# Editing a nanobody against a DUF192 domain-containing protein

The binder covers a target surface where strands rich in aromatic side chains meet a short helix and several loops. The target is a DUF192 domain-containing protein, or possibly one domain of it, from an unclassified Candidatus Aminicenantes. The binder is a 118-residue nanobody, numbered sequentially rather than by an antibody scheme. All structures and binding outcomes here are computed, not measured.

Target sequence: MTKELLIKGRNFFFQRGWIFFGLFLLGWASVFFGQAYQNKFIPVFLPDGQKIVAELAVTPGERQRGLMFREELTANEGMLFIFEEDGLYSFWMKNMKFPLDILWLDKNKKIVHIEENVPPCQAEPCPSYTPSLPARYVLELKAGSVKNHSLQLFQQVEFILPRMKETT

Starting nanobody: QVQLQESGGGLVQAGGSLRLSCAASGTTISIYRMGWYRQAPGKERELVAGISTGGSTRYADSVKSRFTISRDNAKNTVYLQMNSLKPEDTAVYYCAAFENTHIGRSYWGQGTQVTVSS

A model of the two together, with the target as the first chain:
């Protein structure tokens, strides 16, 4: 522990072991991990007031992959897909390893379509699941969540979208 | 904007055949997963047949061996050949296109009526 905490690195931060220890513990590791992931997850509050920690899928690449290849999703975790326009956003379960409950939300964050206990796709072509009404967001939850939280159409989901990271 | 237009529906006697066509405009269908869906009065819309970008097909059990989905990317058209039609096949048939991704836009035609009389 203590030996690995010694900072060896940078010229203007390198001095006696106290600074090396302090910089390593406080600055480097915390800044790297905290900042790298702080905009990737947000709290999403279900109509019953329960909190889901939702991973955001915003870019086309993030939305394309979704939860593919993940081993599990816990009861308080989810993925929130964010679109720039209202639309009929269909999904498939290709490369999924576990079933999902899925909510489509309109631009006002109201539930407009629900799919429960959707199984992983066993062989292509995979079935597509389409909402009955236009959506702006999709929330993927652990299978069973719709029942466990008594989710129903037109109930309100609450979240605040973070500011988008700038790209270079 | 992607637009899909179905054609080829109509009235047919049981045991007969129909071929539905879905002409796409505003894009090339080669990049989309395509499907035919149907909805009878008072029932939920159901998958009839799907075809991947690579040509792999899937059918609902109720139409397997009687219906064939195909795509002609050069003509920007998807087909549903329906043979040995039954009164239970009576429905509005919809063509759909899906972006080839975990979640993406879908596009739907207006539908064409198929009525199978006994």
């Amino acid at each position: 522990m203590t030996k690995e905490l010694l900072i060896k690195g940078r010229n203007f931060f390198f001095q006696r072991g106290w600074i090396f220890f302090g910089l390593f513990l406080l600055g480097w590791a915390s800044v790297f991990f905290g900042q790298a992931y702080q905009n990737k997850f947000i709290p999403v509050f279900l109509p019953d007031g329960q909190k889901i920690v939702a991973e955001l899928a915003v870019t086309p690449g993030e939305r394309q992959r979704g939860l593919m290849f993940r081993e599990e999703l816990t009861a308080n975790e989810g993925m929130l897909f964010i679109f720039e326009e209202d639309g009929l956003y269909s999904f498939w379960m290709k490369n999924m390893k576990f079933p999902l409950d899925i909510l489509w939300l309109d631009k006002n964050k109201k539930i407009v379509h629900i799919e429960e206990n959707v199984p992983p796709c066993q062989a292509e072509p995979c079935p597509s699941y389409t909402p009955s009404l236009p959506a702006r967001y999709v929330l993927e939850l652990k299978a069973g969540s719709v029942k466990n939280h008594s989710l129903q159409l037109f109930q309100q989901v609450e979240f605040i979208l973070p500011r988008m990271k700038e790209t270079t | 904007q992607v637009q899909l237009q179905e054609s080829g529906g109509g009235l047919v006697q049981a045991g007969g055949s129909l071929r539905l066509s879905c002409a796409a405009s505003g894009t090339t269908i080669s990049i989309y997963r395509m499907g035919w869906y149907r909805q009878a009065p008072g029932k939920e819309r159901e998958l009839v047949a799907g075809i991947s970008t690579g040509g792999s097909t899937r059918y609902a059990d109720s139409v397997k061996s009687r219906f064939t989905i195909s795509r002609d990317n050069a003509k920007n058209t998807v087909y549903l050949q329906m043979n040995s039609l039954k009164p239970e096949d009576t429905a509005v048939y919809y063509c759909a296109a899906f972006e080839n991704t975990h979640i993406g836009r879908s596009y739907w035609g207006q539908g064409t009526q198929v009525t199978v009389s006994s």

Edits are always to the binder, and the residues they contact belong to the target. Each variant is built on and compared with the reference, the best design so far.

Variant 1. The edits are Ser52 to Lys, Ser56 to His, Asn100 to Ser and Thr101 to Val. The CDR2 serines graze the target's Pro125. In CDR3, Asn100 brushes Gln64 and Trp92, while Thr101 rests on Gln64 and hydrogen-bonds to Trp92 through its backbone. By the model's reckoning, this variant is a weaker binder than the reference. Lys52 gains a salt bridge to Glu124, Ser100 packs against Trp92, and Val101 keeps the threonine's contacts, so the contacts do not explain the decline.

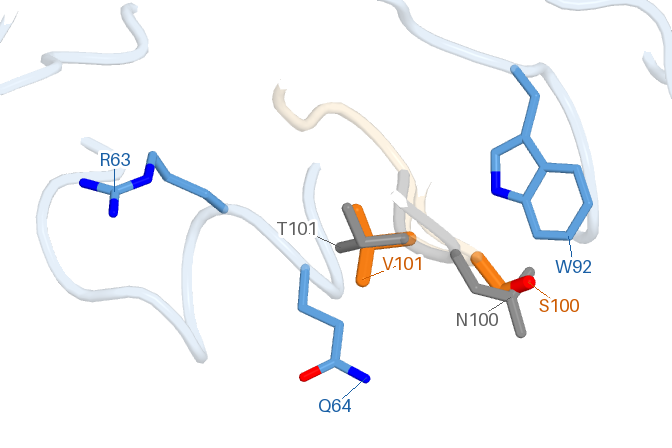
Binder edits Thr101 to Val and Asn100 to Ser beside target Arg63, Gln64 and Trp92, with old side chains gray, new ones orange and target residues blue. The close-ups each come from a single predicted structure, whose polar contacts are dashed; a bond that most other predictions lack is treated as absent in the text.

Variant 2. Arg33 to Asp accompanies Arg105 to Phe. Arg33, in CDR1, lies against the target's Trp92 and hydrogen-bonds to Ser128. Arg105, in CDR3, forms a salt bridge with Glu85 and hydrogen-bonds to Tyr89 and the Asp86 backbone. The pair is predicted to hurt binding badly. The model cannot place the variant reliably. Phenylalanine cannot pair with Glu85 and aspartate lacks arginine's reach, so either edit could be responsible.

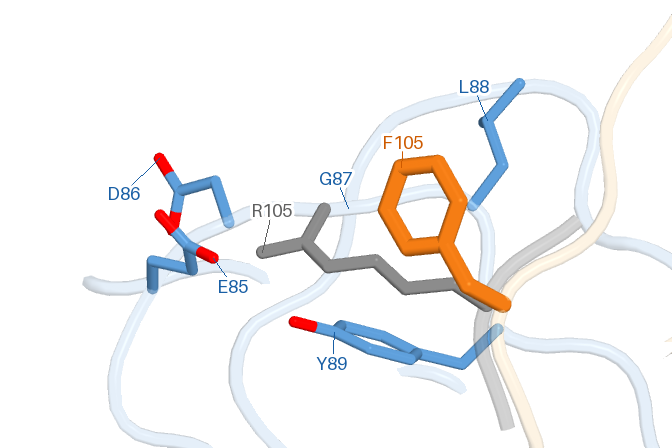
Binder edit Arg105 to Phe near target Glu85, Asp86 and Tyr89.

Variant 3. The edits are Arg33 to Leu, Arg58 to Thr, Ile103 to Thr and Gly104 to Ser. Arg33 touches the target's Trp92 and Ser128, and Arg58 bonds to the backbone of Ala123 and Pro125. Ile103 occupies a pocket lined by Phe81, Phe83, Tyr89, Phe91 and Val138, and Gly104 pairs backbones with Ser90. These edits severely impair predicted binding, and no trustworthy complex emerges. A small polar threonine in that oily pocket is one plausible cause among several.

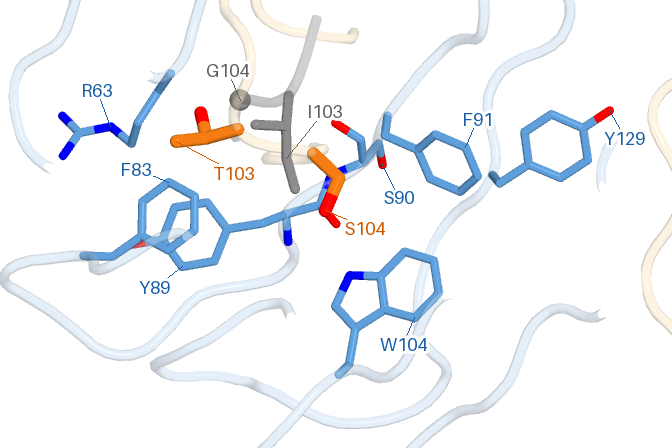
Binder edits Ile103 to Thr and Gly104 to Ser, overlaid on the reference pose, near target Phe83, Tyr89, Ser90 and Phe91.

Variant 4. Ser52 to Thr is combined with Glu99 to Gln. Ser52 only skims the target's Pro125, and Glu99 has no stable contact. Following these edits, the binder is expected to bind more strongly, and it becomes the reference. Thr52 packs against Pro125, plausibly through its added methyl group, and the binder's His102 now packs against Glu140. Gln99 makes no lasting contact, although removing a negative charge may also contribute.

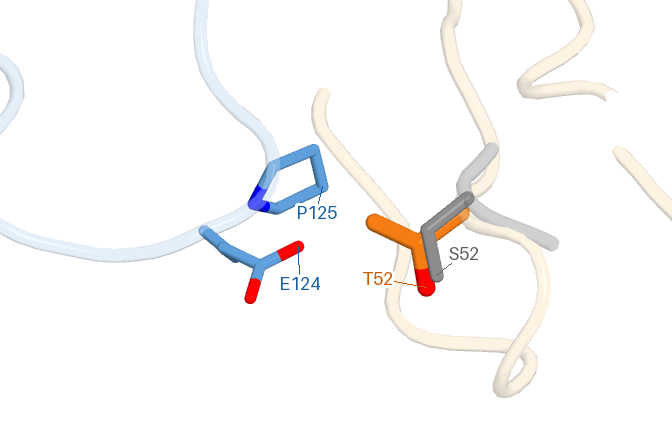
Binder edit Ser52 to Thr beside target Glu124 and Pro125.

Variant 5. The edits are His102 to Val and Gly104 to Tyr. His102 pairs backbones with the target's Gln64 and Trp92, hydrogen-bonds to Glu140, and nestles among Met68, Phe81 and Met96. Gly104 bonds to the Ser90 backbone. The model rates this variant far weaker than the reference and finds no dependable docking position. Valine cannot supply histidine's side-chain hydrogen bonds, and a tyrosine ring may crowd the neighboring strand.

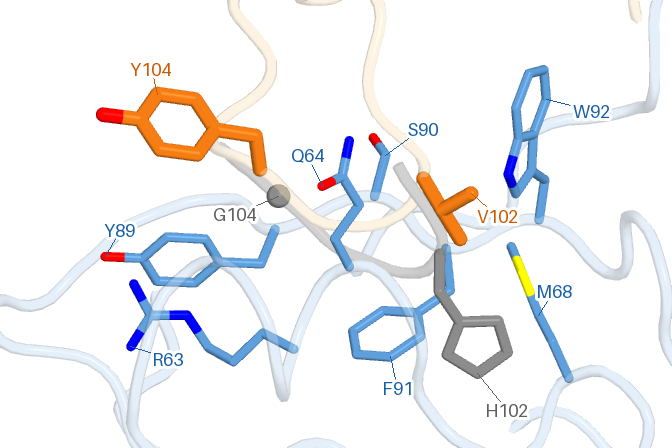
Binder edits His102 to Val and Gly104 to Tyr near target Gln64, Met68, Ser90 and Trp92.

Variant 6. The edits are Ser56 to Val, Arg58 to Tyr, Phe98 to His and Ile103 to Leu. Ser56 and Arg58 lie on the target's Pro125, Phe98 covers Ser90 and Ser128, and Ile103 fills the aromatic pocket. Together, the edits are predicted to hurt binding greatly. Val56 and Tyr58 still touch Pro125, and Leu103 stays in the pocket. His98 trades packing on Ser90 for a hydrogen bond, and the binder's Ser106 loses a bond to the Leu88 backbone. A poorer fit along this strand may contribute, but the contacts change little for so large a drop.

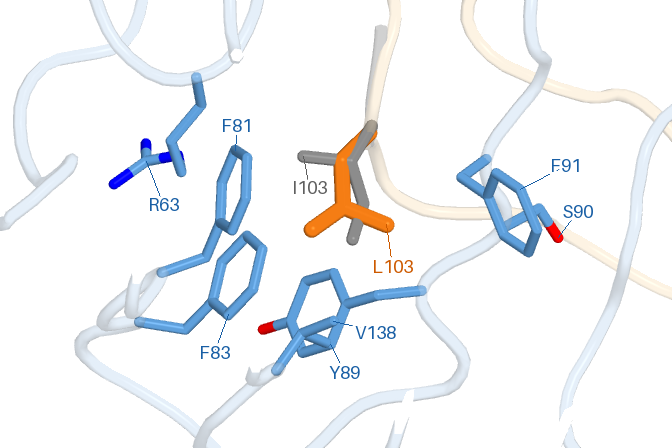
Binder edit Ile103 to Leu among target Phe81, Phe83, Tyr89, Phe91 and Val138.

Variant 7. The edits are Arg58 to Asn, Thr101 to Gly, His102 to Pro and Gly104 to Phe. Arg58 contacts the target's Pro125, Thr101 and His102 engage Gln64 and Trp92, and Gly104 pairs with Ser90. The combination sharply weakens computed binding, and the binder's placement is uncertain. Proline is a likely contributor, since it lacks both a backbone NH and histidine's polar ring, but no edit is tested alone.

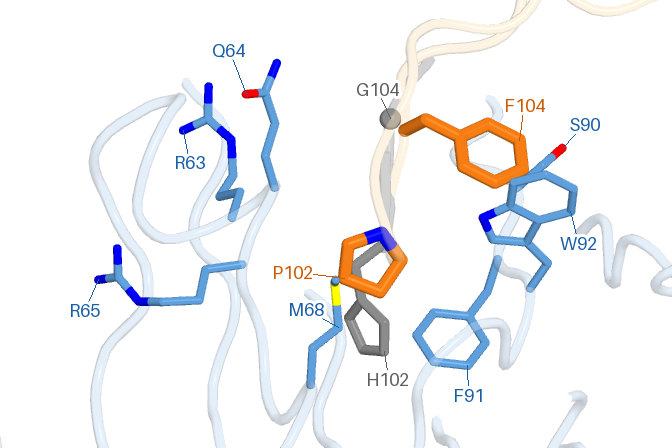
Binder edits His102 to Pro and Gly104 to Phe near target Gln64, Met68, Ser90 and Trp92.

Variant 8. Arg58 to Ser comes with Phe98 to Gly. Arg58 packs against the target's Pro125 and bonds to its backbone, while Phe98 lies over Ser90 and Ser128. With these edits, the binder is expected to bind much more weakly. The model settles on no credible arrangement. Glycine leaves nothing to cover the two serines and may also loosen the base of CDR3.

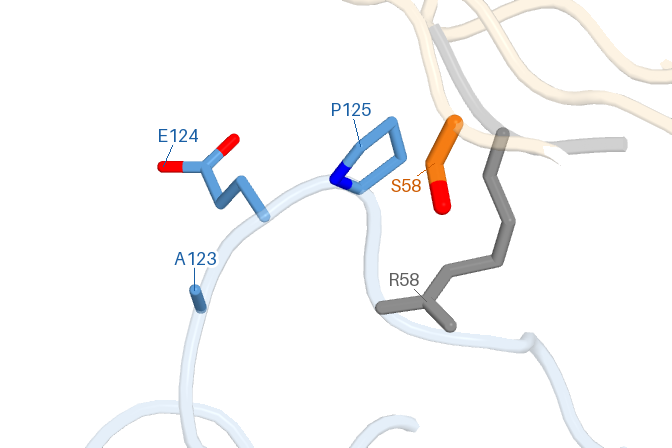
Binder edit Arg58 to Ser beside target Ala123, Glu124 and Pro125.

Variant 9. Arg58 to Asn and Phe98 to Thr alter the same contacts, with the target's Pro125 and with Ser90 and Ser128 respectively. By the model's estimate, this variant is a far weaker binder than the reference, again without a reliable pose. Threonine offers much less flat surface than a phenyl ring, which may matter, though this pair cannot separate the two positions.

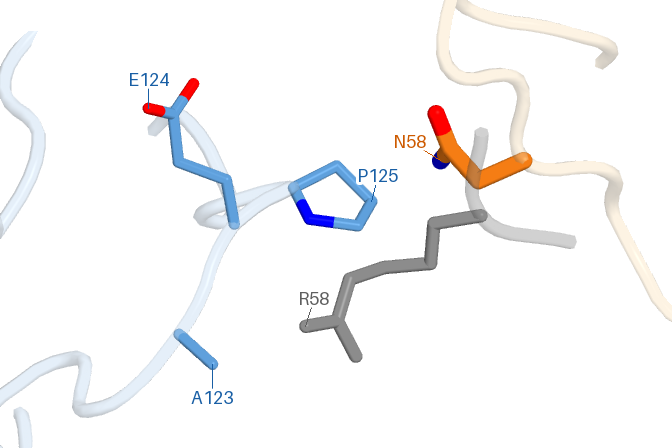
Binder edit Arg58 to Asn beside target Ala123, Glu124 and Pro125.

Variant 10. The edits are Thr57 to Lys and Gly104 to Thr. Thr57 has only glancing contact with the target's Pro125, and Gly104 shares a backbone hydrogen bond with Ser90. This pair is predicted to hurt binding. Lys57 remains at the margin and Thr104 preserves the backbone bond, so the contacts offer no explanation.

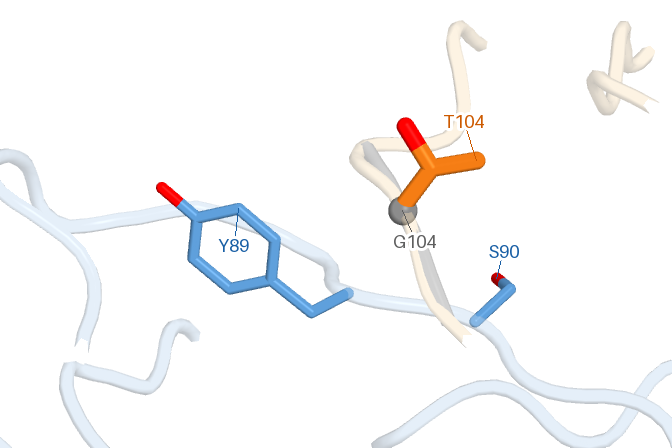
Binder edit Gly104 to Thr beside target Tyr89 and Ser90.

Variant 11. The edits are Gly54 to Ser, Thr57 to Asn, Arg58 to Asn and Ile103 to Met. Gly54 has no steady partner, Thr57 grazes the target's Pro125, Arg58 bonds to that proline's backbone, and Ile103 sits in the aromatic pocket. The set is predicted to improve binding, and all four edits pass into the reference. Met103 keeps the pocket contacts and adds a backbone hydrogen bond with Arg63, perhaps because its flexible, unbranched side chain lets the loop settle. Ser54 and Asn57 add no contacts, Asn58 retains only packing, and the binder's His102 loses touch with Met68. Asn58 is tolerated here, which points to the accompanying edits in variants 7 and 9.

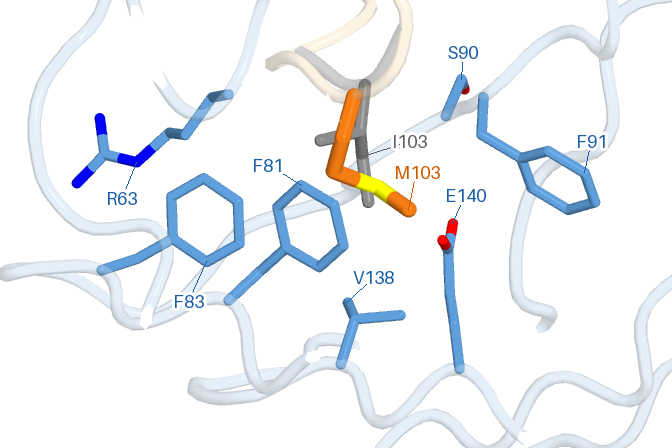
Binder edit Ile103 to Met among target Arg63, Phe81, Phe83, Phe91 and Val138.

Variant 12. The edits are Arg33 to Thr, Asn57 to Ser, Asn100 to Asp and Ser106 to Gly. Arg33 and Asn100 lean on the target's Trp92, Asn57 brushes Pro125, and Ser106 hydrogen-bonds to Leu88 and Ser90. After these edits, modelled binding is much weaker and the complex is poorly defined. Losing the long arginine beside Trp92 or the serine hydroxyl along the strand could each account for this.

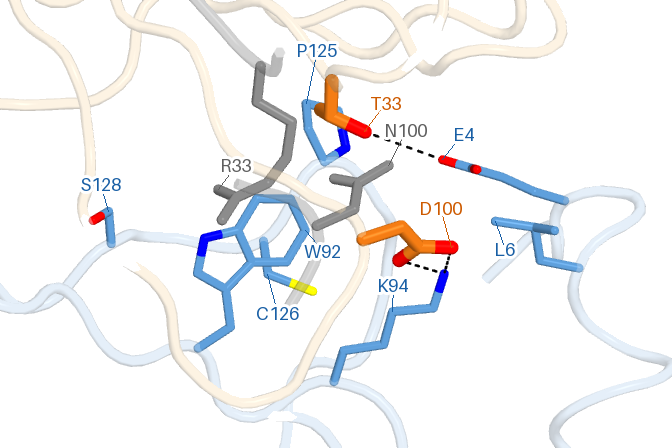
Binder edits Asn100 to Asp and Arg33 to Thr near target Trp92, Lys94 and Ser128.

Variant 13. Arg105 to Lys is paired with Ser106 to Lys. Arg105 bridges to the target's Glu85 and both packs against and bonds to Tyr89, while Ser106 bonds to Leu88 and Ser90. The model judges this variant far weaker than the reference and cannot position it with confidence. Keeping a positive charge is not enough here. Lysine lacks arginine's flat, hydrogen-bonding head, and it may be too long for the serine's place.

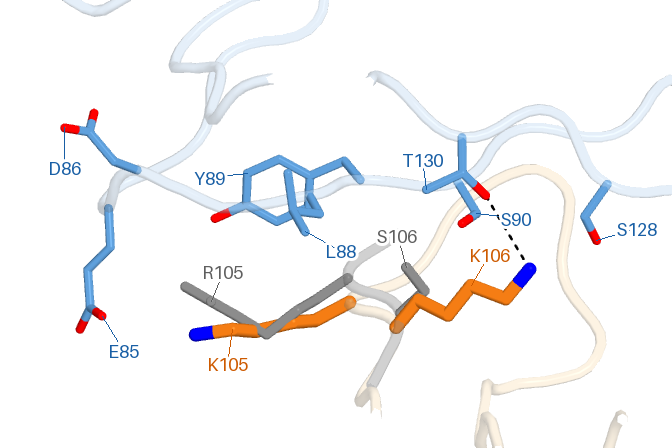
Binder edits Arg105 to Lys and Ser106 to Lys near target Glu85, Leu88, Tyr89 and Ser90.

Variant 14. The edits are Arg33 to Ile, Thr52 to Trp, Phe98 to Thr and Met103 to Glu. The original residues touch the target's Trp92, Pro125, Ser90 and aromatic pocket, respectively. The changes are predicted to do substantial harm to binding, and no convincing pose results. Burying a carboxylate among aromatic rings is likely costly, although the edits at 33 and 98 also remove large contact surfaces.

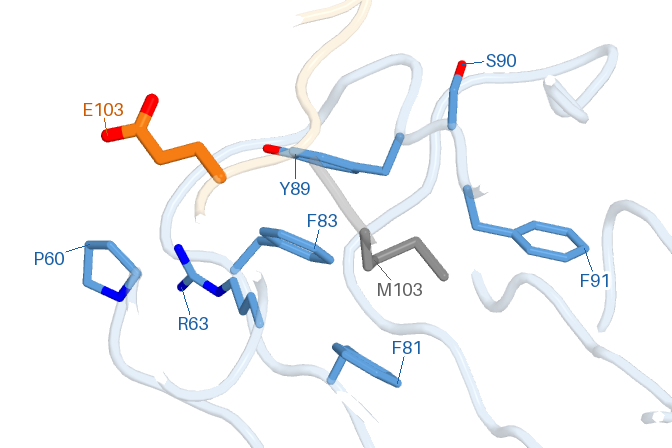
Binder edit Met103 to Glu, overlaid on the reference pose, near target Arg63, Phe81, Phe83 and Phe91.

Variant 15. His102 to Tyr accompanies Met103 to Asp. His102 bonds to the target's Gln64, Trp92 and Glu140, and Met103 fills the adjacent pocket. These edits are expected to impair binding greatly. Tyr102 still bonds to Glu140 but loses the backbone pairing with Gln64, and the binder's Asn100 and Thr101 lose contacts with Trp92. Asp103 forms a salt bridge with Arg63 but leaves Phe81, Tyr89 and Val138. The new ion pair apparently cannot offset a partly emptied pocket and a disturbed loop.

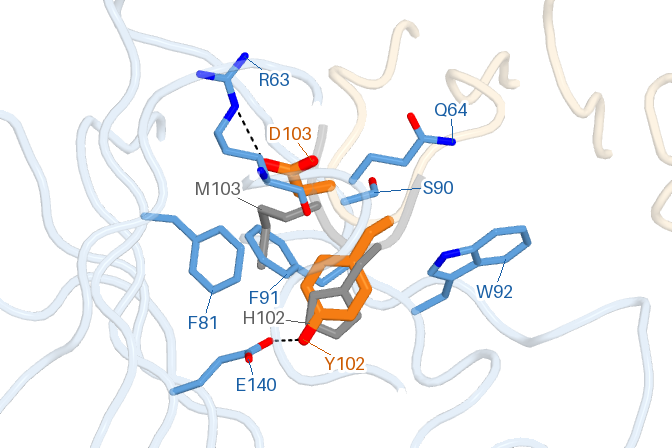
Binder edits His102 to Tyr and Met103 to Asp near target Arg63, Gln64, Phe81, Trp92 and Glu140.

Variant 16. The edits are Thr52 to Ser and Ser106 to Ile. Thr52 rests on the target's Pro125, and Ser106 hydrogen-bonds to Leu88 and Ser90. Following them, the binder is expected to bind far more weakly, with no secure placement. The starting design docks with Ser52, so suspicion falls mainly on Ile106, which is bulkier than serine and has no hydroxyl.

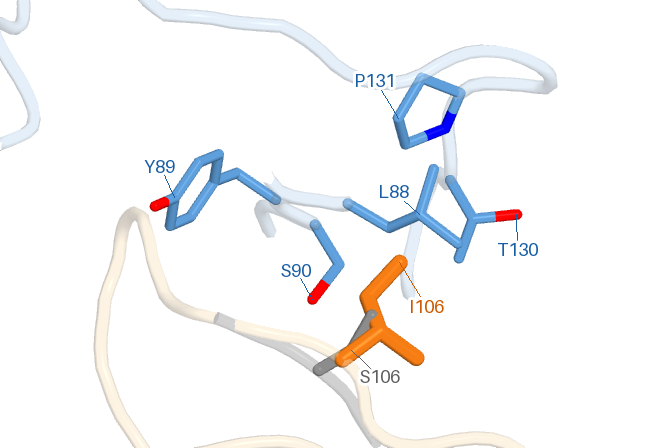
Binder edit Ser106 to Ile near target Leu88, Ser90 and Thr130.

Variant 17. Thr101 to Gly is combined with Gly104 to Asn. Thr101 packs against and bonds to the target's Gln64, and its backbone bonds to Trp92. Gly104 pairs with Ser90. By the model's reckoning, this variant is a stronger binder and replaces the reference. Both backbone bonds persist, and Asn104 takes over the packing and hydrogen bonding at Gln64. The binder's His102 regains Met68, and Met103 packs against Arg63. The edits may cooperate, with glycine making room for the asparagine, but neither is tested alone.

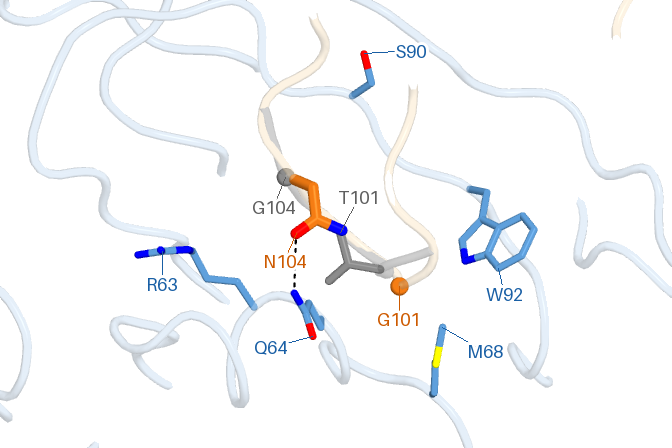
Binder edits Gly104 to Asn and Thr101 to Gly near target Arg63, Gln64, Ser90 and Trp92.

Variant 17 is the best design overall, with a confidently modelled interface and far better predicted binding than the start. It carries Ser52 to Thr, Gly54 to Ser, Thr57 to Asn, Arg58 to Asn, Glu99 to Gln, Thr101 to Gly, Ile103 to Met and Gly104 to Asn.

Final nanobody: QVQLQESGGGLVQAGGSLRLSCAASGTTISIYRMGWYRQAPGKERELVAGITTSGSNNYADSVKSRFTISRDNAKNTVYLQMNSLKPEDTAVYYCAAFQNGHMNRSYWGQGTQVTVSS

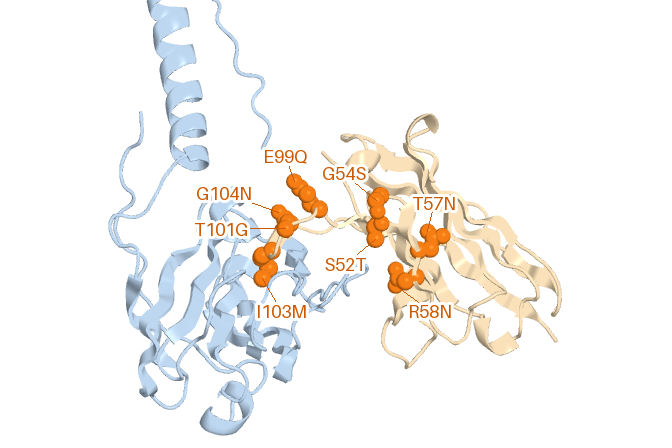
The final complex, with the target pale blue, the binder pale orange and side chains that differ from the start as orange spheres.

The predictions favor a CDR3 that pairs its backbone with the target's Leu88, Ser90 and Trp92 while reaching the helix at Arg63 and Gln64. On the binder, they favor histidine at 102 to bond with Glu140, and a flexible hydrophobic methionine at 103 for the aromatic pocket. Asparagine at 104, with glycine at 101, supplies a polar partner for Gln64. Arginine at 105 suits Glu85 and Tyr89, and a small hydroxyl-bearing serine suits 106. The binder's Arg33 and Phe98 are best retained to cover Trp92, Ser90 and Ser128. CDR2 appears more tolerant, with modestly sized Thr52 and Asn58 resting on Pro125.

The predictions disfavor acidic or small polar residues at 103, aromatic rings at 104, small replacements for Phe98, and substitutions at 33, 102, 105 or 106. They also give no reason to pursue a new salt bridge at the expense of packing. Because every variant combines edits, these preferences are inferences from groups of changes.